User: The starting design is a 64-residue minibinder against a WXG100 family type VII secretion target from Micromonosporaceae.

Target sequence: MTLKAAEEALRSDAAMWDGVAHTTDLARQSAQGLTLTEHDLSWASAHTELQNTYDEIQQKIVMLLGEATEVFNGLSTALDQVANAYQTNDEAAAKKFKGVWDVRG

Starting binder: DDDDEEAEEIKRKLKKILKAVVKLKKKAKKSKFGRGAAIAPLTEIESALKKIYKQIEAVAKSHH

Here is the predicted structure of the unmutated complex.
Amino acid sequence: MTLKAAEEALRSDAAMWDGVAHTTDLARQSAQGLTLTEHDLSWASAHTELQNTYDEIQQKIVMLLGEATEVFNGLSTALDQVANAYQTNDEAAAKKFKGVWDVRG
Amino acid sequence: DDDDEEAEEIKRKLKKILKAVVKLKKKAKKSKFGRGAAIAPLTEIESALKKIYKQIEAVAKSHH
């Protein structure tokens, strides 16, 4: 793979993660509007356990979508940084940034 | 009644979000870089969405 081909692949992936981040944030905004109080469900008051459990899970979904959005924004930024290193012929720096993103834990 | 319509609206919105998350997972799996960082959080979100969908559905059915 040439340095130019590596740069182009990384920028393509960075753009993909930017789009994923945007879509994930839109999902977070949609999830924020799914509270039982905003939908005025009269049967929810008769099911207090459901109401509490629903609210906990809904809040967790909003939080997880926000956290995922930040991860995807970070991935996009990091991949552009690696691409910038390939653009300047700094292969050693590019390999270092790439290795950080391949760690699973 | 009005509760049935609200429940169906919530379920519809949840399904739309779930479909978006599944699509995001498919896109992330095709990634050359960063795939491993994305799959676990999206899977957790998918699981949580399925749980809340089932809770609304179960209560709506028991109301009938």

How does it sit on the target?

Model: The structures and binding changes described here are all computed, not measured. The binder has two helices joined by a loop. Its first helix runs from the target's Trp43 and His39 past Leu34 to Val20. Its loop meets the target's Asp13 and Trp17, and its second helix returns along the target's largely hydrophobic stretch of Phe72, Leu64, Ile61, Ile57, Tyr54 and Leu50. Each variant is compared with the baseline, the best design so far.

User: In the binder's second helix, Ala38 rests against target Trp17 and Phe72. What does A38V do?

Model: Predicted binding is greatly reduced, and the model finds no reliable placement for the binder. The space between these rings probably fits a methyl group and little more.

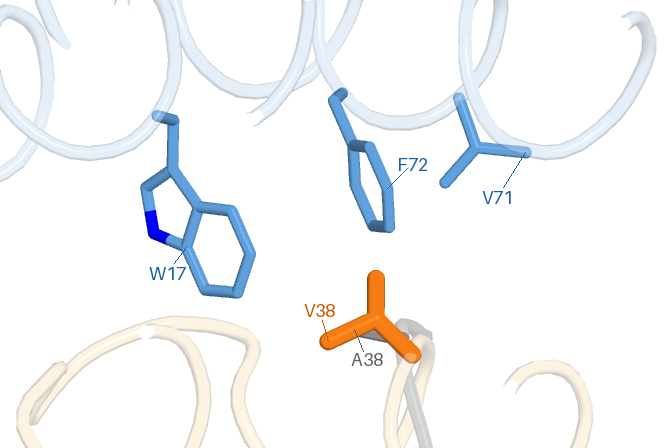
A38V beside target Trp17, Val71 and Phe72, with the old side chain gray, the new one orange and target residues blue. The close-ups each come from a single predicted structure, whose polar contacts are dashed; some don't hold up in repeat predictions, and the text doesn't count them.

User: One turn along, binder Leu42 also touches target Phe72. How does L42I fare?

Model: It scores below the baseline. The complex is too uncertain to read contacts from, but branching closer to the backbone may fit poorly against the ring.

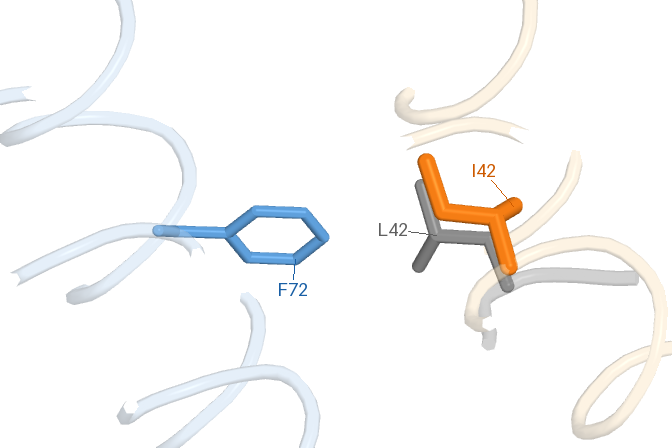
L42I with target Phe72.

User: What about I17F? This first-helix isoleucine lies against target Ser30 and Ala31.

Model: The calculation strongly disfavors it and gives no dependable bound arrangement. Small target side chains let helices approach closely, so a phenyl ring may have nowhere to go.

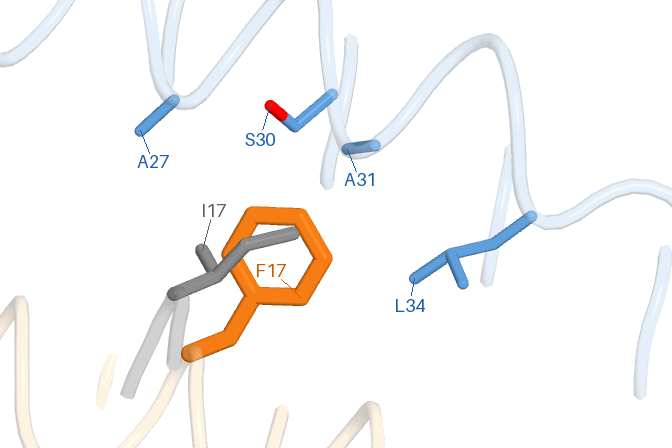
I17F with target Ala27, Ser30, Ala31 and Leu34.

User: Binder Ala37, early in the second helix, only grazes target Val71 and Leu75. What happens with A37I?

Model: Predicted binding is greatly improved, and this variant becomes the baseline. Ile37 still only brushes the same residues, while distant binder Gln55 gains contact with target Thr53. A larger hydrophobic group may suit this nonpolar edge, but the contacts do not explain so large a gain.

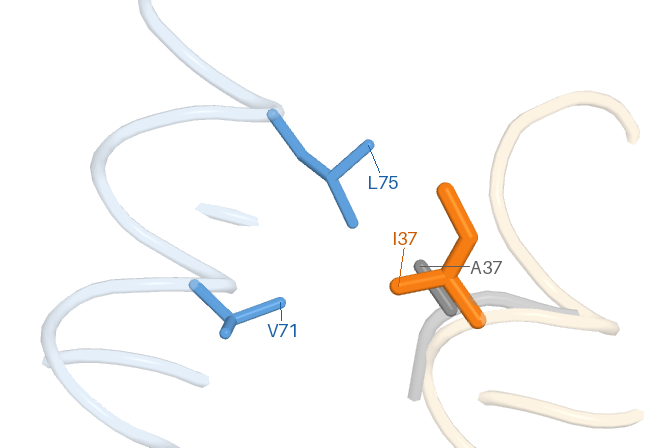
A37I with target Val71 and Leu75.

User: With Ile37 in place, binder Ile56 in the second helix leans on target Tyr54. What does I56V give?

Model: Predicted binding is reduced. Val56 touches target Tyr54 and Trp43, but contacts along the first helix shift: some form, while binder Asp3 loses its hydrogen bond to the backbone of target Ser42 and binder Ile10 leaves target His39. Isoleucine's extra carbon may help keep this end seated.

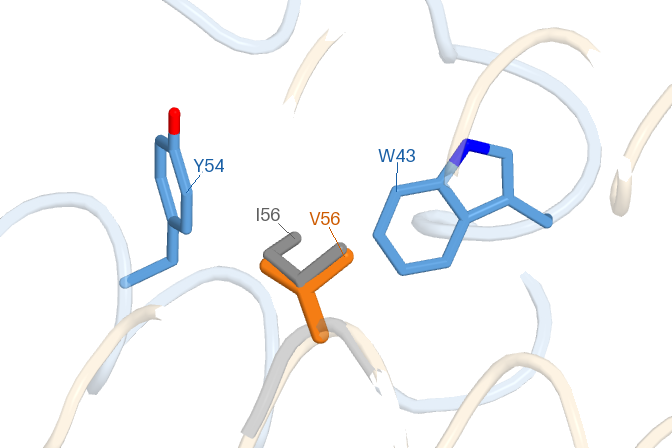
I56V with target Trp43 and Tyr54.

User: Leu24, in the binder's first helix, sits on target Val20, Thr23 and Thr24. How does L24F compare?

Model: It scores far below the baseline, without a trustworthy model of the complex. Both residues are hydrophobic, so the ring's size and rigidity are the likely problem.

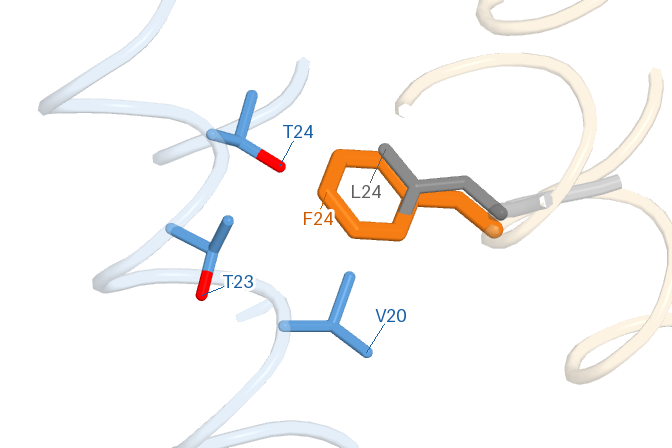
L24F with target Val20, Thr23 and Thr24.

User: And I52T? This second-helix isoleucine contacts target Tyr54, Ile57, Gln58 and Ile61.

Model: The edit is strongly disfavored by the calculation. Thr52 keeps target Tyr54 and Ile57 but loses Gln58 and Ile61, and binder Glu6 comes near the like-charged target Asp40. Threonine is probably too short to span this patch.

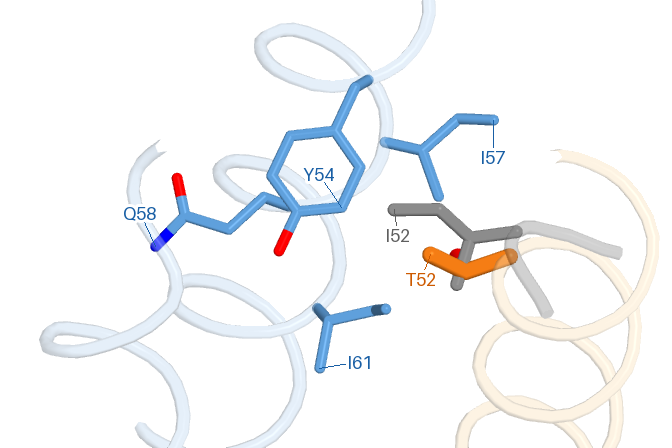
I52T with target Tyr54, Ile57, Gln58 and Ile61.

User: In the binder's loop, Ser31 hydrogen-bonds to target Asp13 and touches Trp17. What comes of S31I?

Model: This variant scores below the baseline. Ile31 lies against target Asp13, Met16 and Trp17, but the hydrogen bond is gone, as is the salt bridge from binder Glu44 to target Lys60. Added nonpolar contact apparently does not repay the loss of a hydroxyl beside a carboxylate.

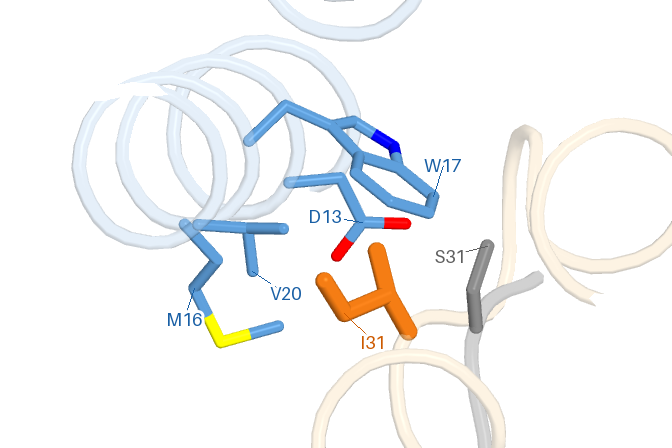
S31I with target Asp13, Met16, Trp17 and Val20.

User: Near the binder's N-terminus, Asp3 touches target Ser42 and Trp43, hydrogen-bonding to both backbones and the serine side chain. What does D3A do?

Model: Predicted binding is sharply reduced. Ala3 retains only the contact with target Trp43, and binder Glu6 moves close to the negative target Asp40. Losing the hydrogen bonds probably loosens the hold on this target loop.

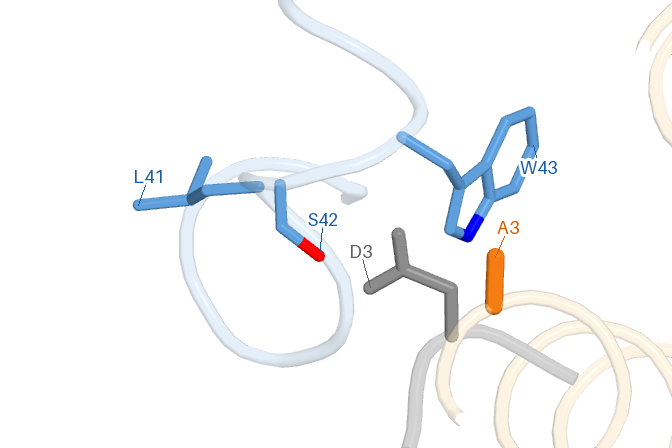
D3A with target Leu41, Ser42 and Trp43.

User: Gly34, in the binder's loop, hardly reaches target Trp17 and Leu75. How about G34F?

Model: It scores far below the baseline. Phe34 makes contact with target Trp17, Leu75, Leu79 and Trp101, but the backbone of binder Phe33 loses its hydrogen bond to target Trp17. Glycine may permit a loop shape that matters more than the extra packing.

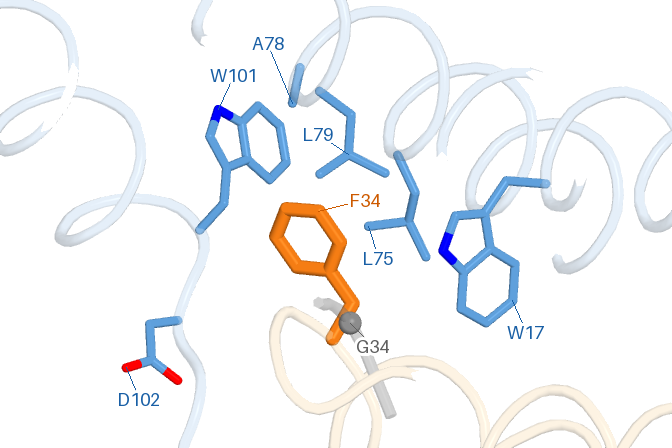
G34F with target Trp17, Leu75, Leu79 and Trp101.

User: Back at binder Asp3, with its hydrogen bonds to target Ser42 and Trp43, what does D3E give?

Model: The calculation disfavors it. Glu3 touches target Trp43 but makes none of those bonds. The penalty is smaller than with alanine, so keeping the charge may help, while aspartate's shorter reach seems to position it better.

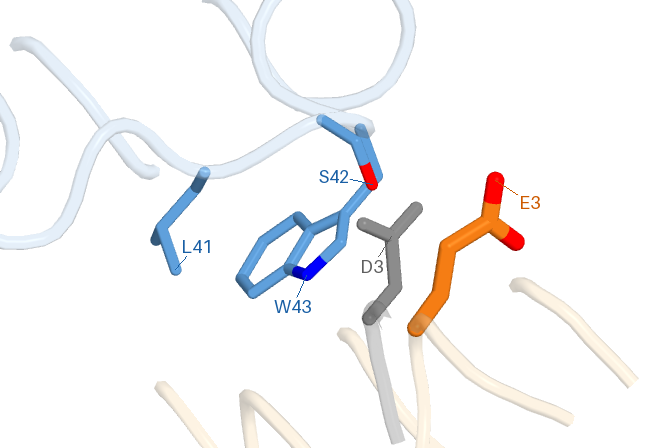
D3E with target Leu41, Ser42 and Trp43.

User: What about A38F, at the binder alanine that meets target Trp17 and Phe72?

Model: There is a large reduction in predicted binding, and the binder's position becomes uncertain. As with valine, crowding is the likely cause, since aromatic neighbors offer little without room to stack.

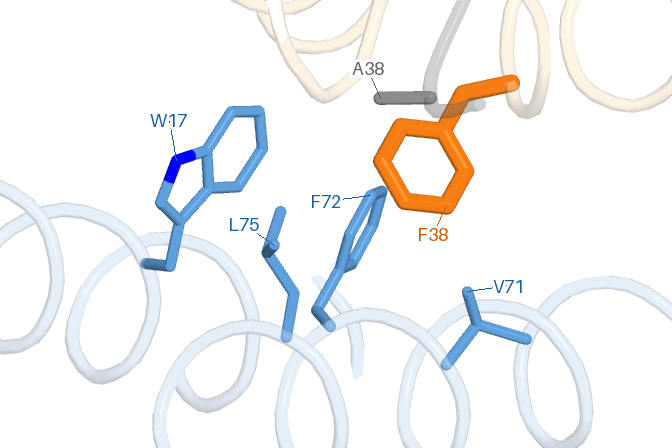
A38F with target Trp17, Val71, Phe72 and Leu75.

User: Binder Ile10, in the first helix, rests on target His39 and Leu41. How does I10V fare?

Model: The calculation heavily disfavors it. Val10 only skims target His39 and Tyr54, and other contacts disappear, including binder Gln55 with target Thr53. Isoleucine's full length seems necessary to fill this space.

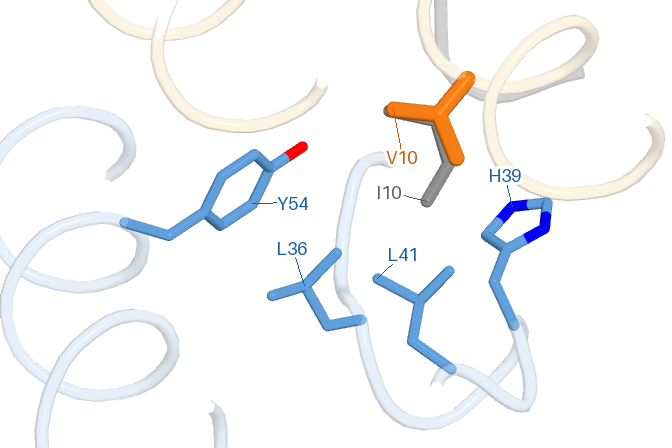
I10V with target Leu36, His39, Leu41 and Tyr54.

User: What happens with I52Q, where the binder's isoleucine touches target Tyr54, Ile57, Gln58 and Ile61?

Model: Predicted binding is improved, so Gln52 joins Ile37 in the baseline. Gln52 keeps contact with target Tyr54, Ile57 and Ile61 and hydrogen-bonds to the Tyr54 backbone. Binder Gln55 gains a hydrogen bond to the backbone of target Leu50 and contacts with target Tyr54 and Ile57, although binder Glu44 loses its salt bridge. Unlike threonine, glutamine appears long enough to preserve most of the packing while adding a polar bond.

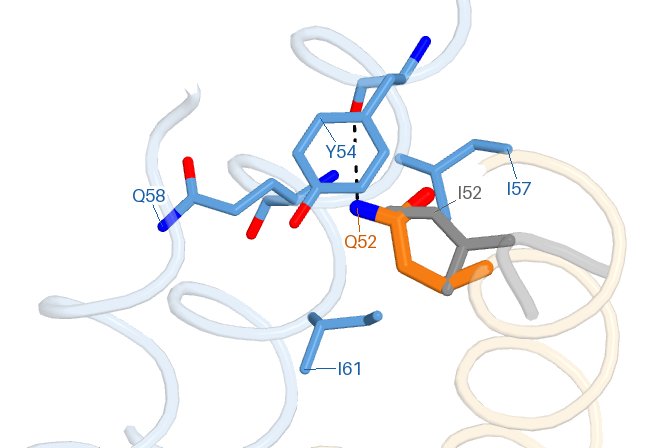
I52Q with target Tyr54, Ile57, Gln58 and Ile61.

User: In this baseline, binder Val59, late in the second helix, touches target Leu50. What does V59L do?

Model: It scores below the baseline, even though Leu59 reaches target Trp43 and Tyr54 as well as Leu50. The contacts alone do not account for the drop.

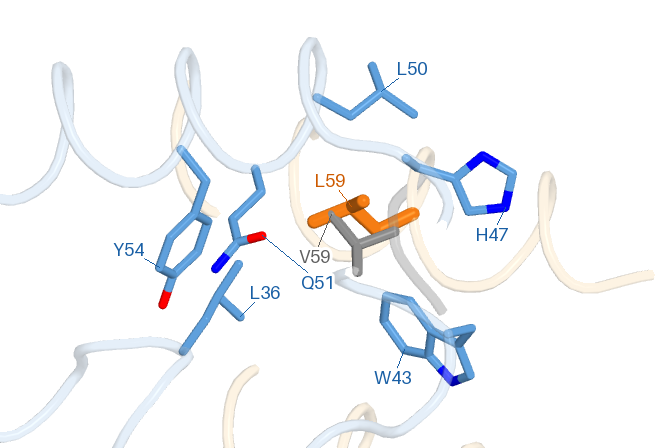
V59L with target Trp43, Leu50 and Tyr54 among the surrounding residues.

User: The binder's loop residue Phe33 lies against target Leu10, Asp13 and Leu79, and its backbone hydrogen-bonds to target Asp13 and Trp17. How does F33S compare?

Model: Predicted binding is greatly reduced. Ser33 hydrogen-bonds to target Asp13 and still touches Leu79, but the Leu10 contact and the bond to Trp17 vanish. The ring probably anchors the loop in a hydrophobic pocket that serine cannot fill.

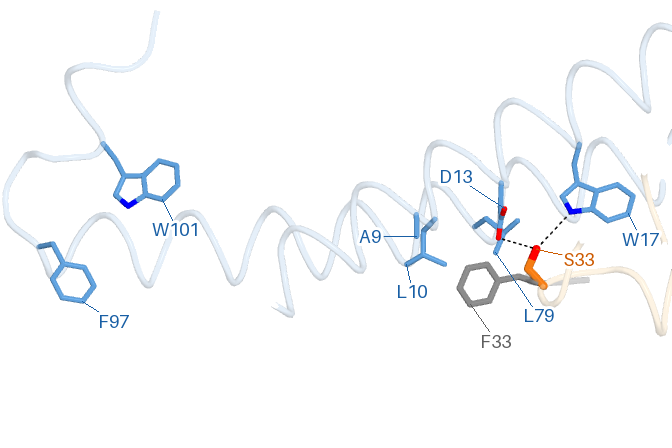
F33S with target Leu10, Asp13, Trp17 and Leu79.

User: Binder Glu44, in the second helix, now contacts just target Leu64. What about E44R?

Model: This variant scores far below the baseline. Arg44 scarcely meets target Leu64, and binder Gln55 loses its hydrogen bond and its contacts with target Tyr54 and Ile57. Nearby target Lys60 may favor a negative charge here even without a direct salt bridge.

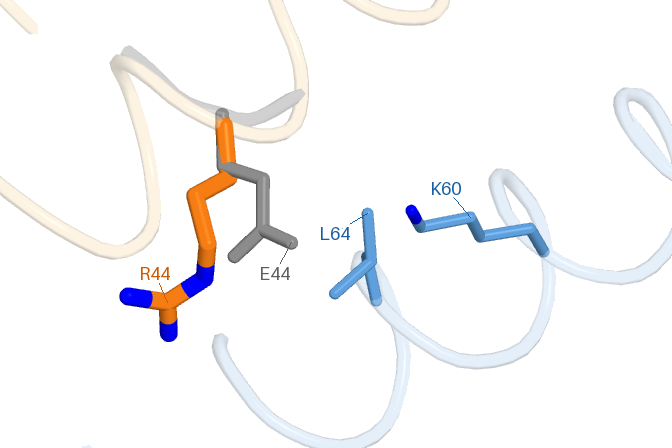
E44R with target Lys60 and Leu64.

User: Lys32, in the binder's loop, hydrogen-bonds to target Asp13 through its backbone. What does K32Y give?

Model: It is disfavored by the calculation. Tyr32 keeps the backbone bond, so the local contacts offer no explanation. Removing a positive charge near the target's aspartate is one possible cause.

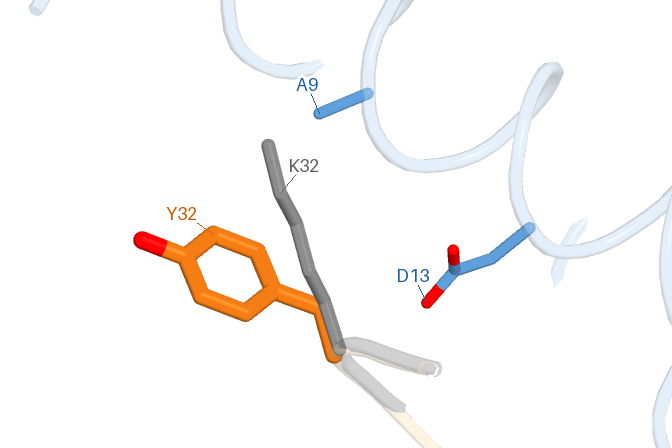
K32Y with target Ala9 and Asp13.

User: In the first helix, binder Glu6 hydrogen-bonds to target His39. How does E6A fare?

Model: Predicted binding is sharply reduced. Ala6 loses that bond and only grazes target Asp40 and Trp43. Binder Asp3 also leaves target Leu41, and binder Gln55 loses its bond to target Leu50, suggesting that the glutamate helps seat this end of both helices.

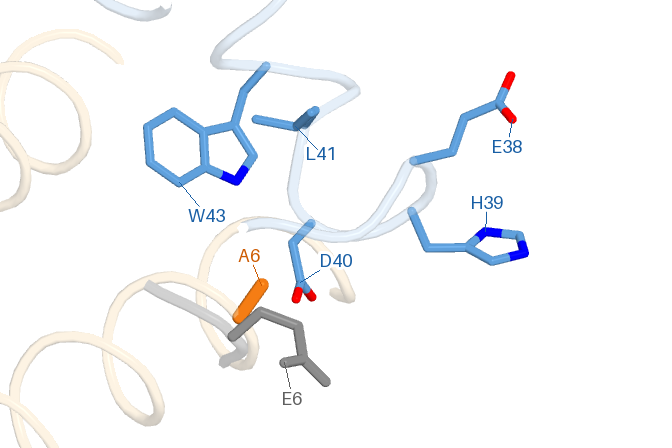
E6A with target His39, Asp40 and Trp43.

User: Which design comes out best overall?

Model: The one carrying A37I and I52Q. It scores far above the starting design, and its interface is predicted with confidence.

Final binder: DDDDEEAEEIKRKLKKILKAVVKLKKKAKKSKFGRGIAIAPLTEIESALKKQYKQIEAVAKSHH

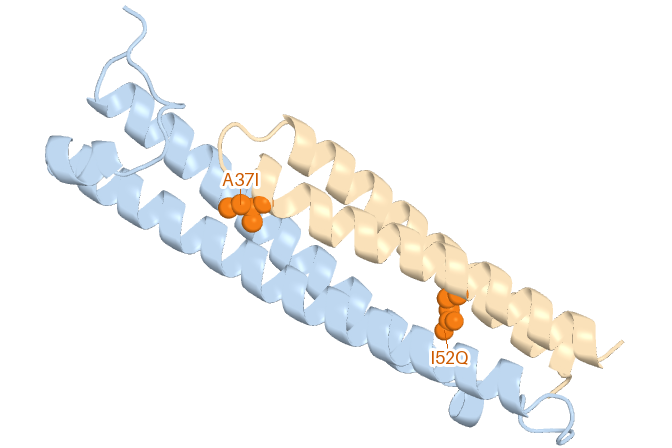
The whole final complex, with the target pale blue, the binder pale orange and the side chains changed by A37I and I52Q as orange spheres.

User: What does this target want from a binder?

Model: The predictions favor closely fitted hydrophobic side chains along both binder helices: isoleucine at 10, 17, 37 and 56, leucine at 24 and 42, valine at 59 and a small alanine at 38. In the binder's loop, they favor an aromatic anchor at 33 and glycine at 34, with Ser31 and Lys32 near target Asp13.

They also favor polar groups with suitable reach: binder Gln52 bonding to the backbone of target Tyr54, binder Glu6 bonding to target His39, and binder Glu44 near target Lys60. Aspartate is preferred at binder position 3, although its hydrogen bonds, like that of binder Ser31, are absent from the final model.

The calculation disfavors extra bulk at binder positions 17, 24, 34, 38 and 59, shorter side chains at 6, 10, 33, 52 and 56, and arginine at 44. More contact is not enough to improve predicted binding, and the favored side chains appear to be those that fit the available space while preserving the hydrogen bonds around them.